User: The target is a LysR family transcriptional regulator from Gammaproteobacteria.

Target sequence: MRDDLNAIPVFVTVVESGNFASAAAILHVTRSAVGKTIARLEARLGVALFQRTTRRQLLTEEGEQFYLQCREALERIREAEETLPARQR

Starting nanobody, numbered sequentially along the chain: QVQLVESGGGLVQAGGSLRLSCAASGRTDSIIMVGWFRQAPGKERDIVAAILAYAGRTYYADSVKGRFTISRDNAKNTVYLQMNSLKPEDTAVYYCNANTLLRGSGYLSDSWGQGTQVTVSS

The two are predicted to dock like this:
Amino acid sequence: MRDDLNAIPVFVTVVESGNFASAAAILHVTRSAVGKTIARLEARLGVALFQRTTRRQLLTEEGEQFYLQCREALERIREAEETLPARQR
Amino acid sequence: QVQLVESGGGLVQAGGSLRLSCAASGRTDSIIMVGWFRQAPGKERDIVAAILAYAGRTYYADSVKGRFTISRDNAKNTVYLQMNSLKPEDTAVYYCNANTLLRGSGYLSDSWGQGTQVTVSS
Repeated sequence: MRDDLNAIPVFVTVVESGNFASAAAILHVTRSAVGKTIARLEARLGVALFQRTTRRQLLTEEGEQFYLQCREALERIREAEETLPARQR
Repeated sequence: QVQLVESGGGLVQAGGSLRLSCAASGRTDSIIMVGWFRQAPGKERDIVAAILAYAGRTYYADSVKGRFTISRDNAKNTVYLQMNSLKPEDTAVYYCNANTLLRGSGYLSDSWGQGTQVTVSS
């Protein structure tokens, strides 16, 4: 479970930032770590999320649907955190 | 396609403040991230701050955290960068960037504004 959650924010950030380099900056990790995380996610799910030919910036149909669902899920987690009374800062 | 127009740059003394604006037009409903990048002479363009579509999360580079604030006005399709406590190392051309997803197509594309110069004198 924890490994799946780590990969999901990475995937969503790659989609929204448009490339692995910007995603790496946002996530405070290396570009190589981002790439490895995406590869493991695709292997675990058994589907490609990005087109594999010459268009690495295109989402597959599965990739787009997964992105939209993951974005909603992350929003729900954020909302749950905001309802807690304790401040983390 | 999305068009971006920056404004608000200029010359300011160290410790001062500026507010940059980025007005978006076109297919603004397809935007999934808006951000600010900056490029100093002889350096690469680096991300400064961004608003991501998921949960409206914001990102700040460590060099600006606590001094800069990114915000948006969805009704005006405008994103702002409030820059406080400016330092000479903040001198750069600042670029607005938007990334889009055209639903149903899987296309991910980006758009850039023309850039606005920010100069912070000591």

Reply: All the structures and binding effects discussed here are computed predictions, not measurements.

User: If we make Y59E in the binder's CDR2, do we lose affinity?

Reply: Yes, predicted affinity falls. Y59 rests against the target's A25 and I26, while glutamate reaches only I26. Binder D62 gains a hydrogen bond to target H28, but binder L52 loses touch with T13. A charged side chain probably covers this nonpolar patch less well than a ring. The starting design remains the parent.

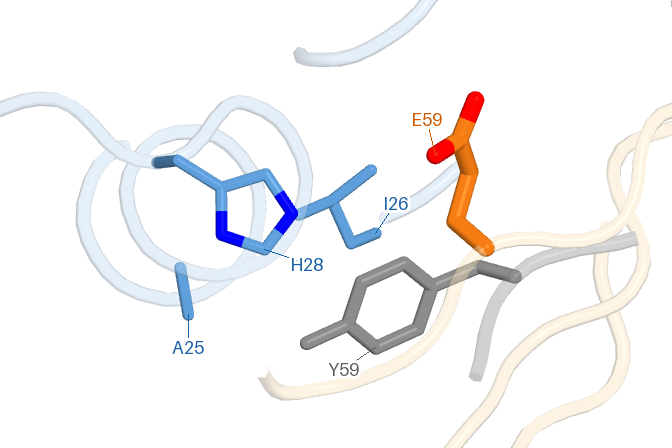
Y59E beside target A25, I26 and H28, with the old side chain gray, the new one orange and target residues blue. Throughout, dashed lines are the polar contacts of just the one model drawn; a bond that most other predictions lack is treated as absent in the text.

User: For the I32W variant, in CDR1, which way does binding move?

Reply: Sharply downward in the prediction. I32 nestles against target V15 and E16, whereas the tryptophan design has no reliable bound arrangement, so its contacts can't be read. The large ring may simply not fit.

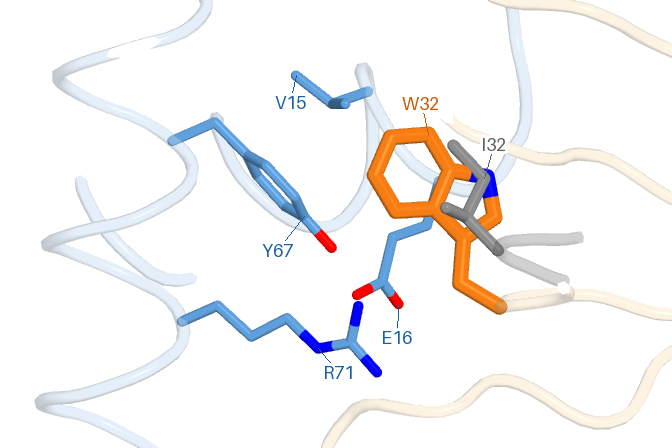
I32W with target V15, E16, Y67 and R71.

User: What's the binding verdict on L102E, in CDR3?

Reply: Favorable: stronger predicted binding. Leucine and glutamate both only graze target E64, so the contacts don't explain the gain. This design becomes the parent.

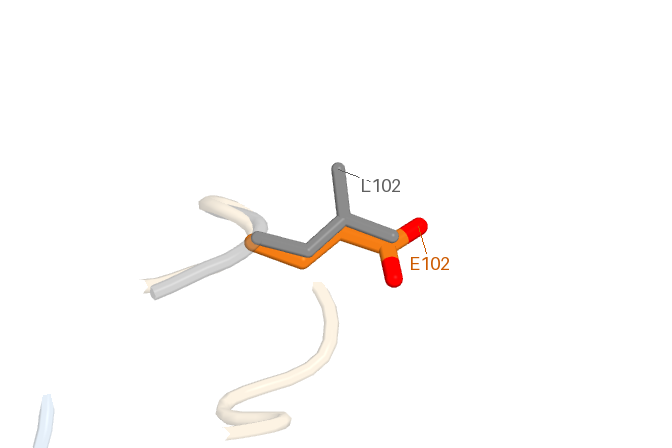
L102E, with no target residue close enough to be drawn.

User: Any binding penalty from Y107T, also in CDR3?

Reply: None is predicted, and no bonus either. Y107 lies against target L58, while the smaller threonine just brushes L58 and R56. The ring's contact seems to contribute little. The parent keeps its tyrosine.

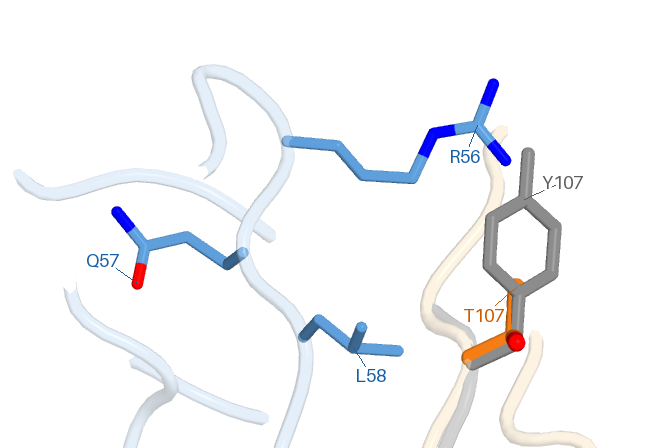
Y107T near target R56, Q57 and L58.

User: Is L52H, in CDR2, harmful or helpful to the complex?

Reply: Very harmful, by the prediction. L52 sits against T13 and E16 on a target helix, and with histidine the complex takes no dependable pose. A rigid ring may be hard to accommodate there, though there are no contacts to confirm it.

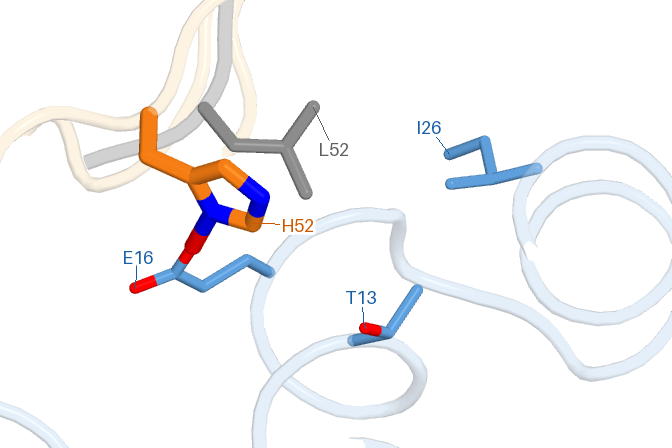
L52H with target T13, E16 and I26.

User: Before I put I32E on the order sheet, does it hurt binding?

Reply: Yes, modelled binding suffers. The glutamate leaves target V15 and E16 to hydrogen-bond with Y67 and form a salt bridge with R71. CDR2 rearranges too: binder R57 pairs with E16, while the backbones of binder A53 and Y54 lose their hydrogen bonds to it. The new polar links apparently don't make up for the isoleucine's nonpolar fit.

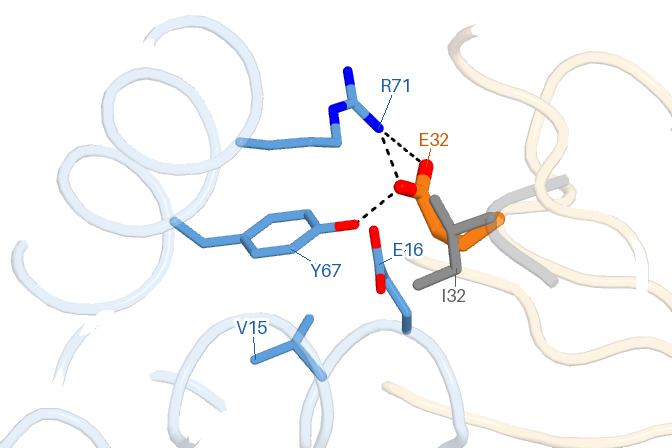
I32E among target V15, E16, Y67 and R71.

User: Does G106H, in CDR3, cost us affinity?

Reply: Yes, computed affinity drops. G106 hydrogen-bonds through its backbone to the backbone of target L59 and to E64. Histidine keeps those bonds, adds its own to E64, and leans on target L59 and E61. The extra contacts don't explain a loss; perhaps the loop needs a backbone shape that comes most easily to glycine.

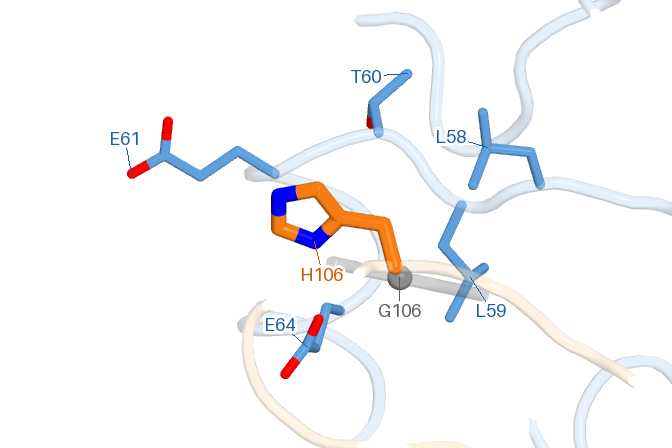
G106H alongside target L58, L59, T60, E61 and E64.

User: In which direction does L52F shift binding?

Reply: Steeply downward, as modelled. Phenylalanine stays against target E16 but exchanges T13 for I26, and binder R57 picks up a hydrogen bond to T13. Taken with histidine, this suggests that the site tolerates rings poorly, whether polar or greasy.

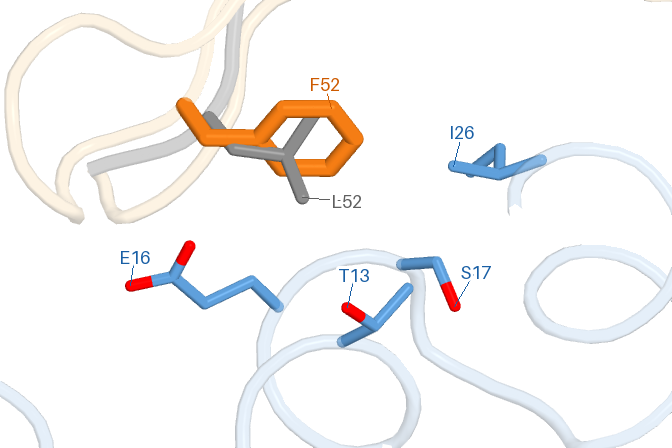
L52F with target T13, E16, S17 and I26.

User: What's the verdict on G106R?

Reply: Unfavorable: weaker predicted binding. Arginine preserves the backbone bond to target L59 and lies along T60, E61 and E64, but the hydrogen bond to E64 disappears. No salt bridge forms despite the neighboring acids. As with histidine, the cost may lie in giving up glycine's freedom.

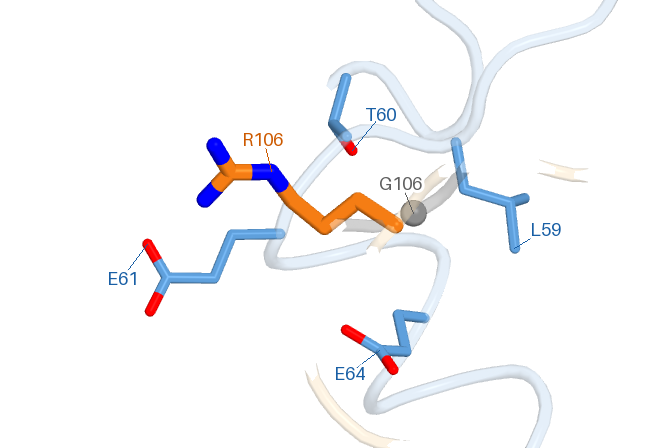
G106R next to target L59, T60, E61 and E64.

User: Is there a penalty for L52R?

Reply: None; the prediction is a bonus. Where leucine merely touched target T13 and E16, arginine hydrogen-bonds to T13 and forms a salt bridge with E16. Binder M33 now also reaches I26. Binder Y54 moves from V12 to R71 and E72, and both it and A53 give up their backbone bonds to E16.

A slender, flexible chain probably fits where the rings did not, while delivering a positive charge to E16. This design, carrying L102E+L52R, is the new parent.

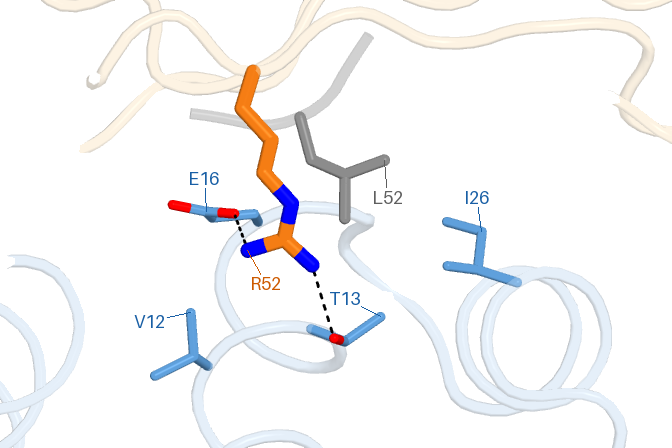
L52R with target V12, T13, E16 and I26.

User: Is A55S, in CDR2, helpful or harmful?

Reply: Helpful, according to the prediction. A55 rests on target E75 in the parent, whereas serine only skims it, and binder N99 loses some contact with E16. A small polar residue might suit these acidic surroundings, but no new bond accounts for the improvement. The parent now carries L102E+L52R+A55S.

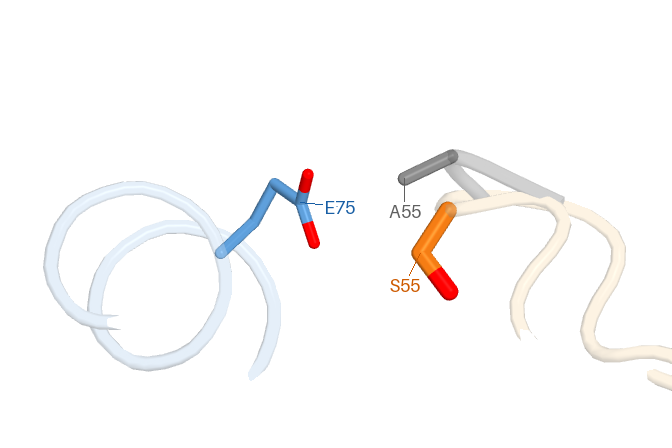
A55S beside target E75.

User: Before I order R57G, also in CDR2, does it hurt binding?

Reply: No, it is predicted to be essentially neutral. Binder R57 forms salt bridges with target E75 and E82, and also lies against the like-charged R78. Glycine makes no lasting contact. Attraction and repulsion may roughly cancel, or these salt bridges may be worth little in competition with water. R57 stays in the parent.

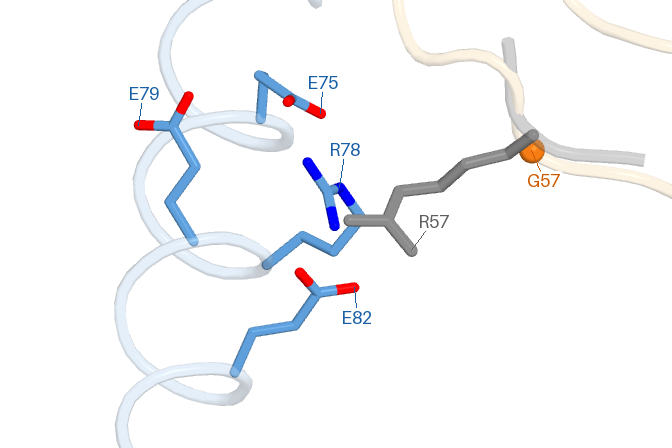
R57G facing target E75, R78, E79 and E82.

User: If we make G104A, in CDR3, do we lose affinity?

Reply: Yes, predicted affinity falls a long way. The backbone hydrogen bond to target E64 is present with either residue, so the contacts offer no explanation. Such a large effect from a methyl group suggests a tight space or a turn that depends on glycine.

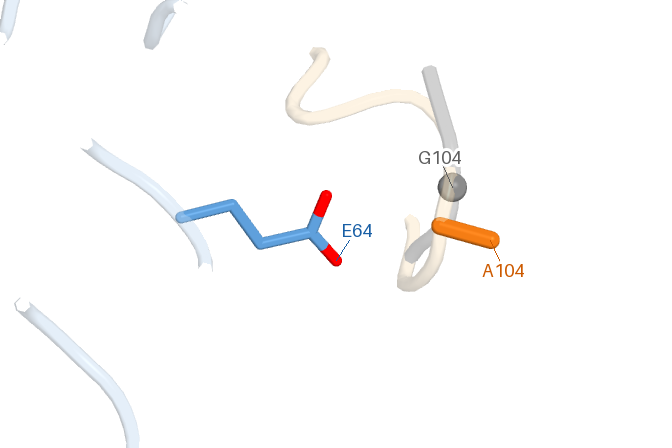
G104A near target E64.

User: Which way does binding go with I32M?

Reply: No real change is predicted. Methionine keeps the contacts with target V15 and E16 and extends to Y67. Meanwhile, binder N99 loses its hydrogen bond to the E16 backbone, and binder L108 comes away from V15. Another medium-sized hydrophobic residue seems to serve about as well, and the parent retains isoleucine.

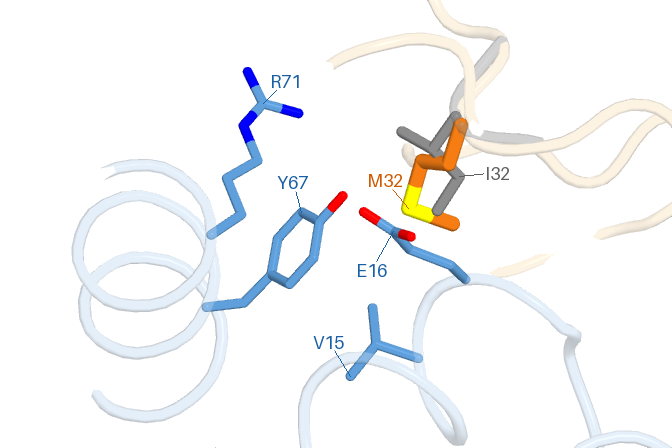
I32M with target V15, E16, Y67 and R71.

User: And the binding verdict on G104E?

Reply: Strongly unfavorable: much weaker modelled binding. The backbone bond to target E64 is lost, leaving only a glancing contact. Elsewhere, binder Y59 gains a hydrogen bond to the A25 backbone, and binder R57 loses its salt bridge with E75. Repulsion from E64 could contribute, but uncharged alanine also does badly, so losing glycine is the likelier shared cause.

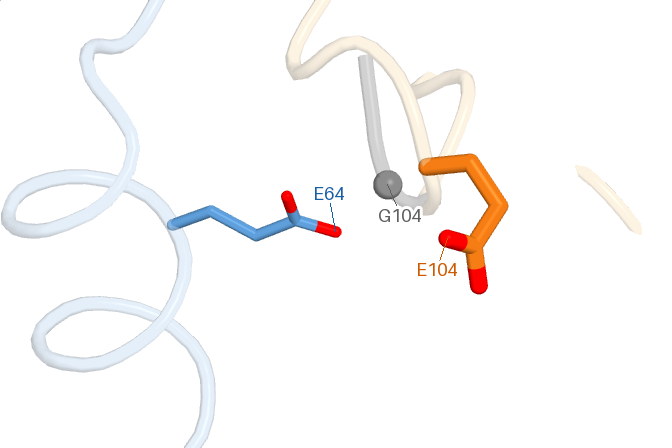
G104E near target E64.

User: Any binding penalty from I32G?

Reply: Yes, a penalty is predicted. Glycine loses target V15 and scarcely reaches E16. CDR3 shifts as well: binder N99 switches its hydrogen bond from the backbone of E16 to that of S17, G106 loses its bond to E64, and L108 leaves target L59. The isoleucine probably both fills space and helps seat the neighboring loop, so it stays.

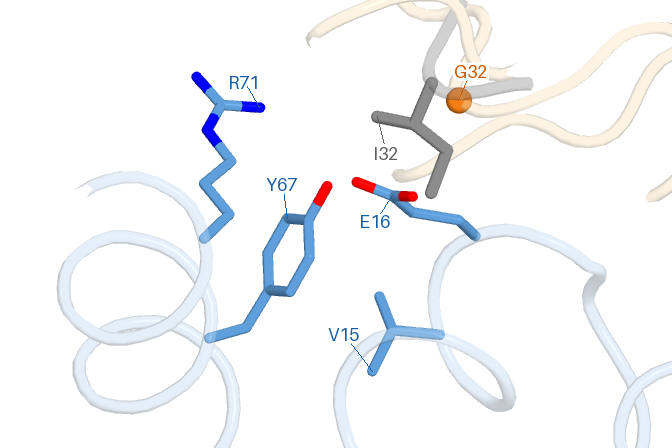
I32G with target V15, E16, Y67 and R71.

User: Which design comes out best overall?

Reply: The one carrying L52R+A55S+L102E. Its predicted binding is far better than the starting design's, and its interface is modelled with confidence.

Final sequence: QVQLVESGGGLVQAGGSLRLSCAASGRTDSIIMVGWFRQAPGKERDIVAAIRAYSGRTYYADSVKGRFTISRDNAKNTVYLQMNSLKPEDTAVYYCNANTLERGSGYLSDSWGQGTQVTVSS

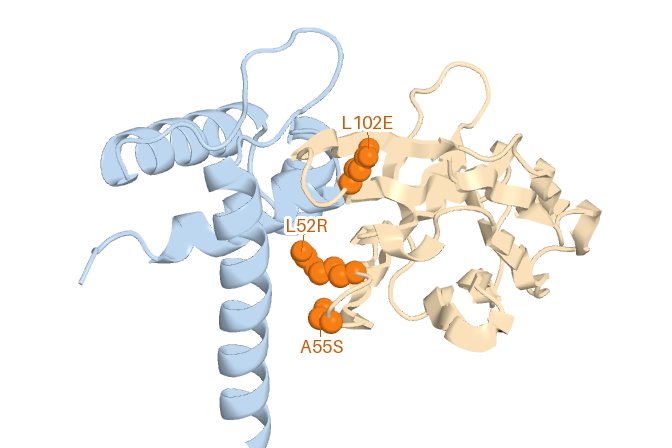
The whole final complex, with the target pale blue, the binder pale orange and the side chains that differ from the start as orange spheres.

User: What does this target want from a binder?

Reply: The predictions favor a close fit around the target helix bearing T13, V15 and E16. At binder position 52 they prefer arginine, which bonds to both T13 and E16. At position 32 they favor a medium-sized hydrophobic side chain, isoleucine or methionine, against V15 and E16. At binder position 59, tyrosine covers the target's A25 and I26 better than glutamate.

In CDR3, they favor glycine at 104 and 106, where the backbone bonds to target E64 and, from 106, to target L59. Binder M33, I47, Y54, N99, L101, R103 and L108 also make contacts in the final model, but they are never mutated, so their preferences are unknown.

Serine at binder position 55 and glutamate at 102 are favored for reasons the contacts leave unclear. Binder R57 and Y107 can each shrink with little predicted effect, despite their contacts.

The predictions argue against rings at 52, against tryptophan, glutamate or glycine at 32, and against replacing either of those CDR3 glycines, even when the new side chain adds contacts.